Q: What is the target, and where does the binder sit on it?

A: It is the regulatory protein RecX from Parabacteroides. The binder, a nanobody, sits against a mostly helical surface with a few loop residues. All structures here are computed, so every effect on binding is a prediction rather than a measurement.

Q: The target sequence is: MKEITEAEMLRKMAAYCAASEHCAEEVRKKIDAAGLPGDAAGRIIARLKEEKFIDEARYAHSFTNDKFRFNKWGRVKVAYELQRKNIPEAFINEALASIDEAEYRATLLDLLRGKLKSTKYKDGRDLYAKLSRFAASRGFEGATTYACLRDLVNSTTDEPDDAALE

The starting nanobody is: QVQLVESGGGLVQAGGSLRLSCAASGYTLSNSNLGWYRQAPGKERELVAGISPSGGSTYYADSVKGRFTISRDNAKNTVYLQMNSLKPEDTAVYYCAAVDPDNDDDYYWGQGTQVTVSS

How do they meet?

A: Binder Leu47, Ala97, Val99 and Tyr107 gather around target Phe70. In CDR2, Ser52 and Ser54 hydrogen-bond to target Asp110, and Ser57 to target Lys72. In CDR3, Asp104 engages target Trp73 and Lys77.

Q: What do the binder substitutions p.Leu34Pro and p.Asp104Glu do in the first trial?

A: Predicted affinity decreases sharply. Originally, CDR1's Leu34 grazes target Phe70, while binder Asp104 hydrogen-bonds to target Trp73 and pairs with Lys77. The variant has no reliable pose, so its contacts are unknown. Proline may disturb the strand supporting CDR1.

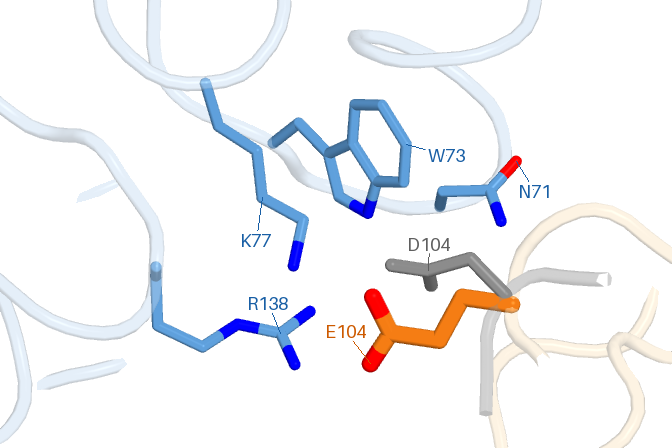
Substitution p.Asp104Glu is overlaid on the earlier pose, with the old side chain gray, the new one orange, and target residues including Trp73 and Lys77 blue. These views use one predicted model apiece and draw its polar contacts as dashes; the text goes by what most predictions agree on, which may be fewer bonds.

Q: What about p.Asn33Thr with p.Val99Ala?

A: They are expected to hurt badly. CDR1's Asn33 hydrogen-bonds to the backbone of target Asn71, and CDR3's Val99 rests against target Phe70. Shorter side chains may fail to reach both, though no dependable pose confirms this.

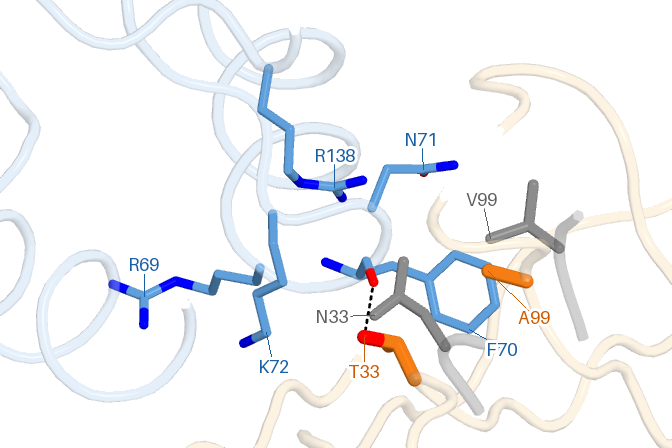
Substitutions p.Asn33Thr and p.Val99Ala appear with target Phe70 and Asn71.

Q: And p.Asp104Glu with p.Asp106Glu, both in CDR3?

A: This pair is expected to enhance affinity and gives the best design so far. Glu104 keeps the contacts with target Trp73 and Lys77 and adds a salt bridge to Arg138. Its extra methylene plausibly lets it reach both positive groups. Binder residue 106 has no stable contact either way, but the trial doesn't separate the substitutions.

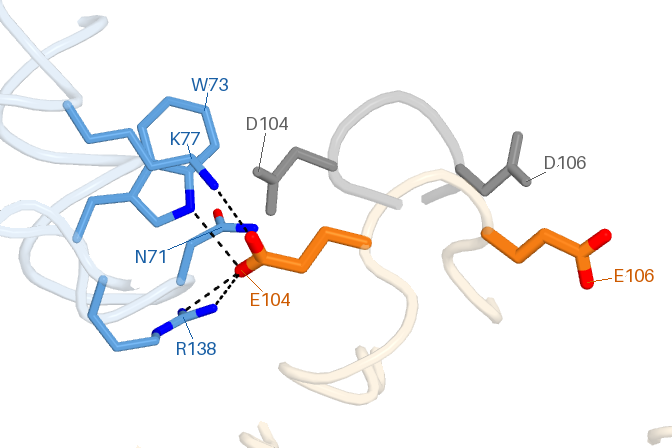
Substitutions p.Asp104Glu and p.Asp106Glu appear with target Trp73, Lys77 and Arg138.

Q: On that design, how do p.Leu34Trp, p.Ser57Glu and p.Tyr107Phe fare?

A: They are expected to reduce affinity greatly, and the binder cannot be placed confidently. Phe107 lacks the hydroxyl of the tyrosine that hydrogen-bonds to target Lys67 and Asn71. Glu57 would bring negative charge beside target Asp110, and Trp34 may crowd the binder's core.

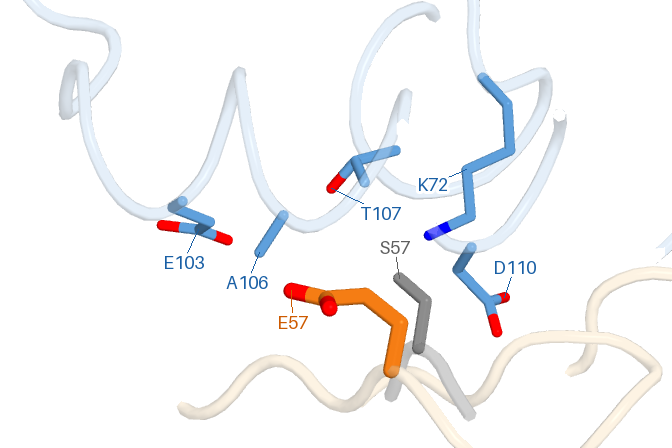
Substitution p.Ser57Glu appears with target Lys72 and Asp110.

Q: What follows from p.Gly35Tyr, p.Ala97Lys and p.Glu104Gln?

A: Predicted affinity decreases steeply, with no trustworthy pose. Binder Gly35 and Ala97 lie beside target Phe70, where larger residues may not fit. Neutral Gln104 cannot keep the salt bridges to target Lys77 and Arg138.

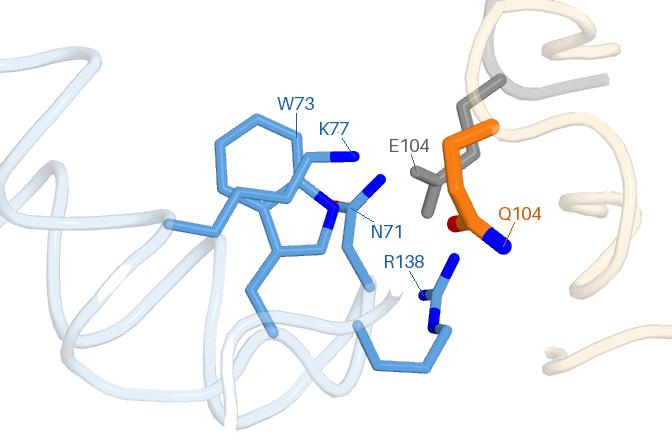
Substitution p.Glu104Gln is overlaid on the earlier pose near target Lys77 and Arg138.

Q: How about p.Leu34Pro, p.Tyr59Asp and p.Ala98Pro?

A: These are expected to hurt severely, and the new contacts are unresolved. Binder Leu34 and Ala98 only brush target Phe70, so the prolines may act by distorting the backbone. Asp59 removes a CDR2 ring that lies against target Arg69.

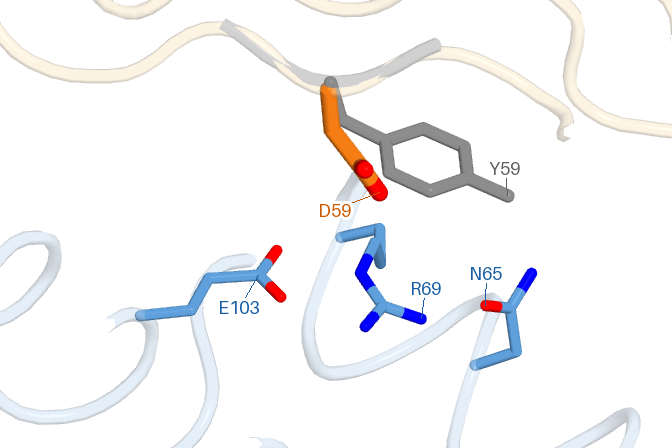
Substitution p.Tyr59Asp is overlaid on the earlier pose near target Arg69.

Q: What happens with p.Ser52Thr and p.Ser57His?

A: Predicted affinity decreases. Thr52 keeps the hydrogen bond to target Asp110 and adds packing against it, Lys72 and Leu111. His57 gives up the bond to target Lys72 for one to Thr107, and its backbone bonds to Asp110. The lost bond may matter, but the contacts don't clearly explain the result.

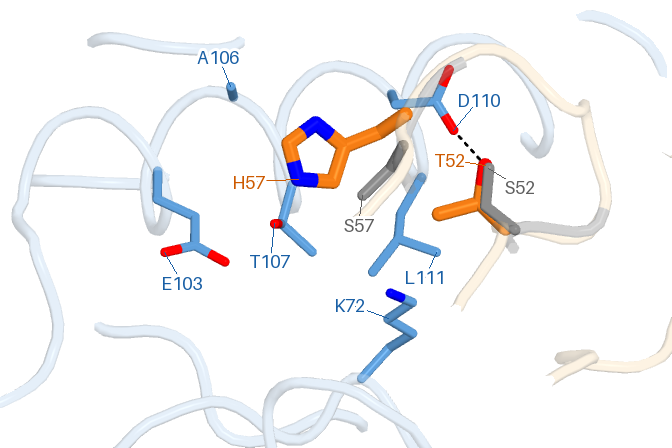
Substitutions p.Ser52Thr and p.Ser57His appear with target Lys72, Thr107 and Asp110.

Q: And p.Pro101Ala, p.Glu104Asp and p.Tyr107Lys in CDR3?

A: Predicted affinity increases greatly, making this the best design so far. Ala101 retains the backbone hydrogen bond to target Arg138. The restored Asp104 holds target Trp73 and Arg138 but lacks the Lys77 bridge. Lys107 still lies against target Phe70, without tyrosine's bonds to Lys67 and Asn71. Meanwhile, binder Asp102 gains a salt bridge to target Lys115.

Removing proline may let the loop settle differently, and lysine may suit the neighborhood of acidic target Asp66. No single substitution can take the credit, and all three carry forward alongside Glu106.

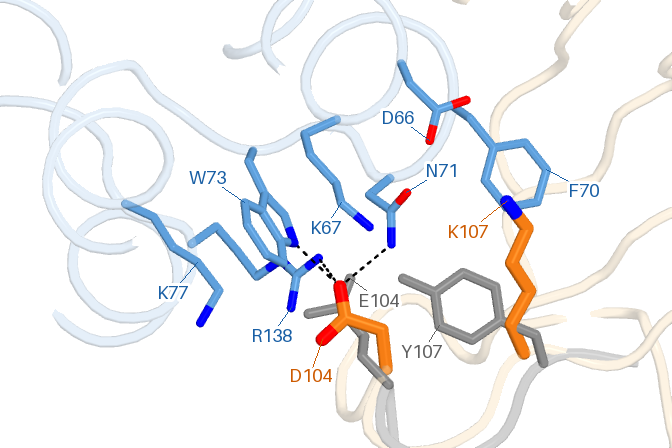
Substitutions p.Glu104Asp and p.Tyr107Lys appear with target Asp66, Phe70, Trp73 and Arg138.

Q: From there, what do p.Gly56Ser, p.Tyr59His and p.Asp104Ser do?

A: They are expected to reduce affinity markedly. Ser56 and His59 preserve the old contacts, with target Asp110 and Arg69 respectively. Ser104 hydrogen-bonds to target Asn71, Trp73 and Arg138 but forms no salt bridge. Although binder Asp105 picks up target Lys77, CDR2's serines lose their bonds to target Asp110 and Lys72, which may be the greater cost.

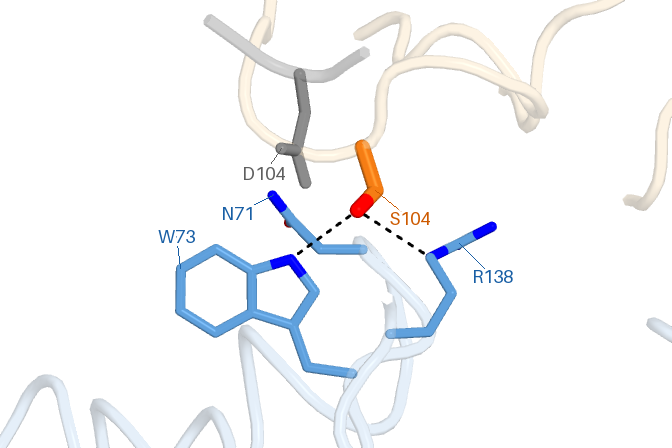
Substitution p.Asp104Ser appears with target Asn71, Trp73 and Arg138.

Q: What of p.Gly35Leu, p.Gly56Val and p.Ala98Gly?

A: Together they are expected to hurt greatly, leaving no convincing pose. Binder positions 35 and 98 skim target Phe70, and position 56 skims target Asp110. Branched side chains may not fit where the glycines sit, while a new glycine could loosen the base of CDR3.

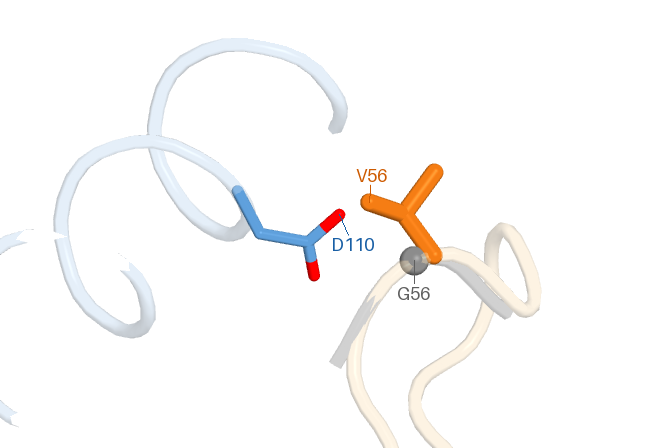
Substitution p.Gly56Val is overlaid on the earlier pose near target Asp110.

Q: How does the trial of p.Leu34Phe, p.Gly35Thr and p.Ser57Asp turn out?

A: Predicted affinity decreases sharply, and the binder's placement is uncertain. The CDR1 substitutions add bulk near target Phe70. Binder Ser57 lies against target Asp110, so an aspartate there may be repelled despite nearby target Lys72.

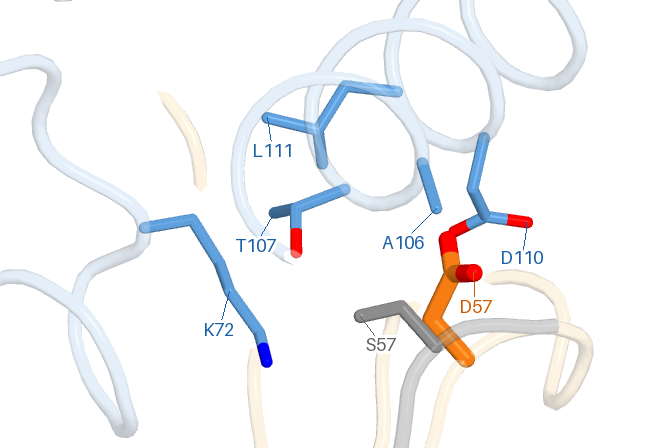
Substitution p.Ser57Asp is overlaid on the earlier pose near target Lys72 and Asp110.

Q: And p.Ser57Arg with p.Tyr59Phe?

A: This pair is expected to reduce affinity severely, with no reliable pose. Arginine could complement target Asp110, but it is bulky and may repel target Lys72, serine's hydrogen-bond partner. Phe59 keeps the ring that meets target Arg69 but drops the hydroxyl.

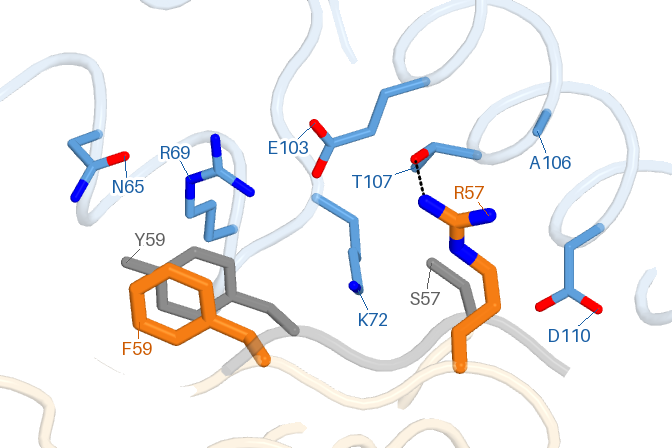
Substitutions p.Ser57Arg and p.Tyr59Phe appear with target Arg69, Lys72 and Asp110.

Q: What do p.Ser54Asp and p.Ser57Thr bring?

A: They are expected to hurt. Asp54 exchanges the hydrogen bond to target Asp110 for a salt bridge to Lys117. Thr57 bonds to target Asp110 but no longer to Lys72. The new charge pair apparently doesn't make up for the serine network.

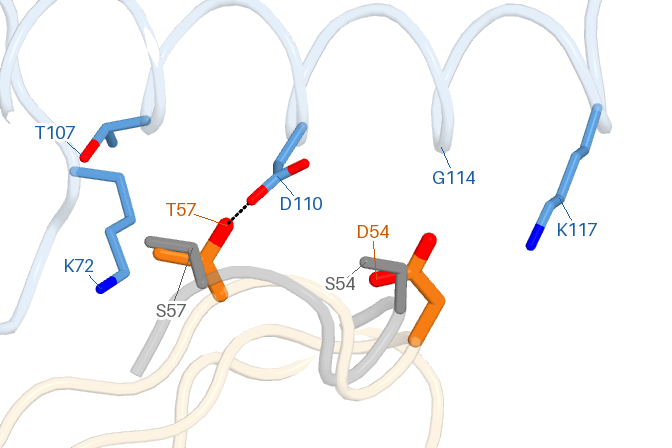
Substitutions p.Ser54Asp and p.Ser57Thr appear with target Lys72, Asp110 and Lys117.

Q: How about p.Asn33Trp, p.Ala101Arg and p.Asp104Gly?

A: Predicted affinity decreases greatly. Trp33 leans on target Lys72, which asparagine only grazes, and Arg101 keeps the backbone bond to target Arg138. Gly104 makes backbone bonds to target Asn71 and Trp73 but loses the salt bridge. Binder Asp105 and Lys107 gain target Lys77 and Asn71 respectively. Those gains seem outweighed, as binder Ser52 and Ser54 also lose their bonds to target Asp110, and binder Glu44 leaves target Ser20.

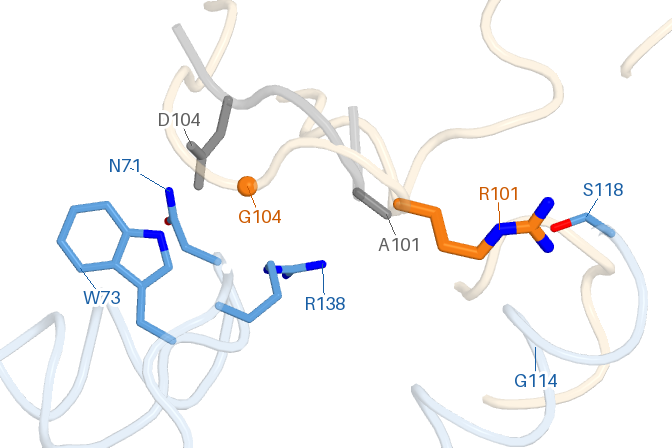
Substitutions p.Ala101Arg and p.Asp104Gly appear with target Asn71, Trp73 and Arg138.

Q: What comes of p.Leu34Pro, p.Ser54Pro and p.Gly56Ala?

A: They are expected to hurt badly, and no clear pose emerges. Pro54 has no hydroxyl to offer target Asp110. Binder positions 34 and 56 touch the target only lightly, so any harm there may come from backbone strain.

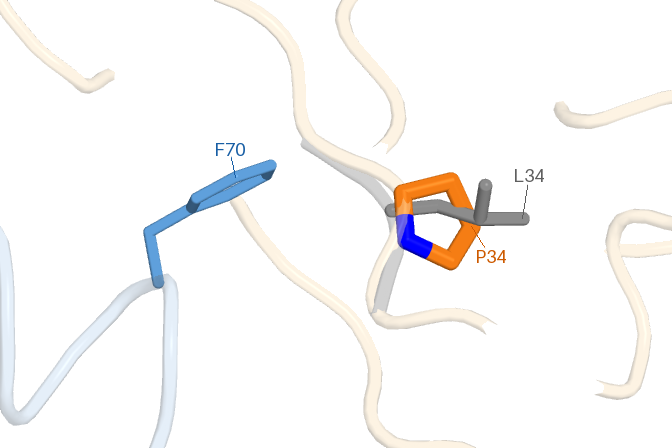
Substitution p.Leu34Pro is overlaid on the earlier pose near target Phe70.

Q: And p.Gly56Thr with p.Asp104Ile?

A: Predicted affinity decreases steeply. Thr56 loses glycine's faint contact with target Asp110. Ile104 packs against target Trp73, Lys77 and Arg138 and makes backbone bonds to Asn71 and Trp73, but has no charge. Again binder Asp105 pairs with target Lys77 while CDR2 loses its bonds to target Asp110 and Lys72, suggesting that the whole binder shifts.

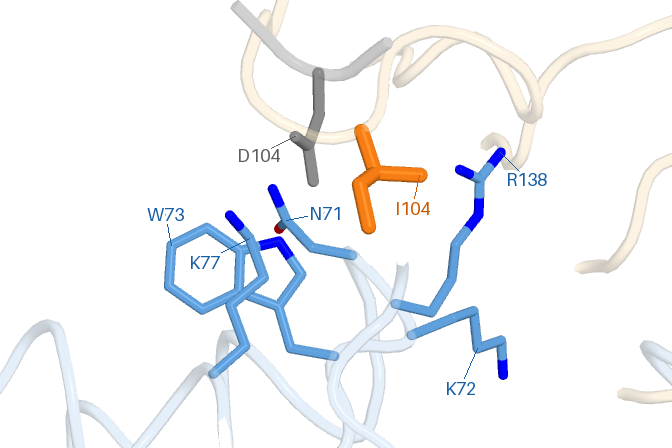
Substitution p.Asp104Ile appears with target Trp73, Lys77 and Arg138.

Q: What about p.Gly35Lys, p.Ala97Lys and p.Lys107Ile?

A: These are expected to reduce affinity greatly. All three binder positions border target Phe70. Without a credible pose the cause is uncertain, but two long, charged side chains may crowd that ring's space.

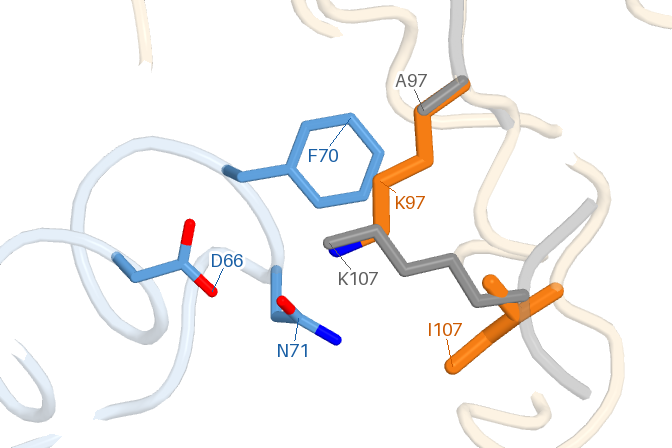
Substitutions p.Ala97Lys and p.Lys107Ile are overlaid on the earlier pose near target Asp66 and Phe70.

Q: How do p.Ser57Leu and p.Ala97Pro fare?

A: They are expected to hurt severely, with the pose undetermined. Leucine's side chain cannot hydrogen-bond to target Lys72 as serine's does, and proline may deform the binder strand that meets target Phe70.

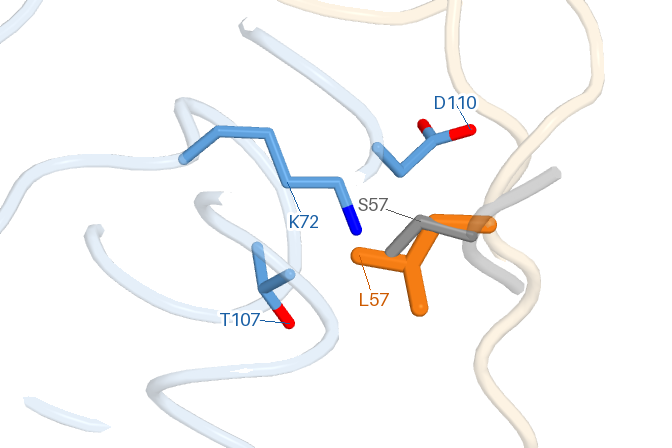
Substitution p.Ser57Leu is overlaid on the earlier pose near target Lys72 and Asp110.

Q: Which design is best overall?

A: The one from the eighth trial, which differs from the start by p.Pro101Ala, p.Asp106Glu and p.Tyr107Lys. Its predicted affinity is far higher, though confidence in the modeled interface is moderate.

Its sequence is: QVQLVESGGGLVQAGGSLRLSCAASGYTLSNSNLGWYRQAPGKERELVAGISPSGGSTYYADSVKGRFTISRDNAKNTVYLQMNSLKPEDTAVYYCAAVDADNDDEKYWGQGTQVTVSS

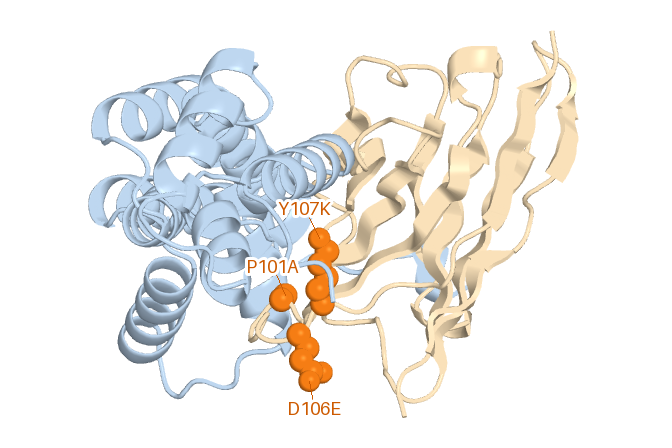
The whole complex shows the target in pale blue and the binder in pale orange, with side chains that differ from the start as orange spheres.

Q: What does this target want from a binder?

A: The predictions favor a snug pocket for target Phe70, formed by binder Tyr37, Leu47, Ala97, Val99 and Lys107, with binder Tyr59 against target Arg69. They favor small hydroxyl side chains at binder 52, 54 and 57, where serines engage target Asp110 and Lys72. They also favor acids in CDR3: aspartate or glutamate at 104 for target Trp73 and Arg138, and aspartate at 102 for target Lys115.

In the binder, they disfavor an uncharged residue at 104, larger or charged residues at 35, 57 and 97, new prolines, and replacing Asn33, Leu34 or Gly56. Every trial combines substitutions, so these preferences are inferred from patterns across the variants.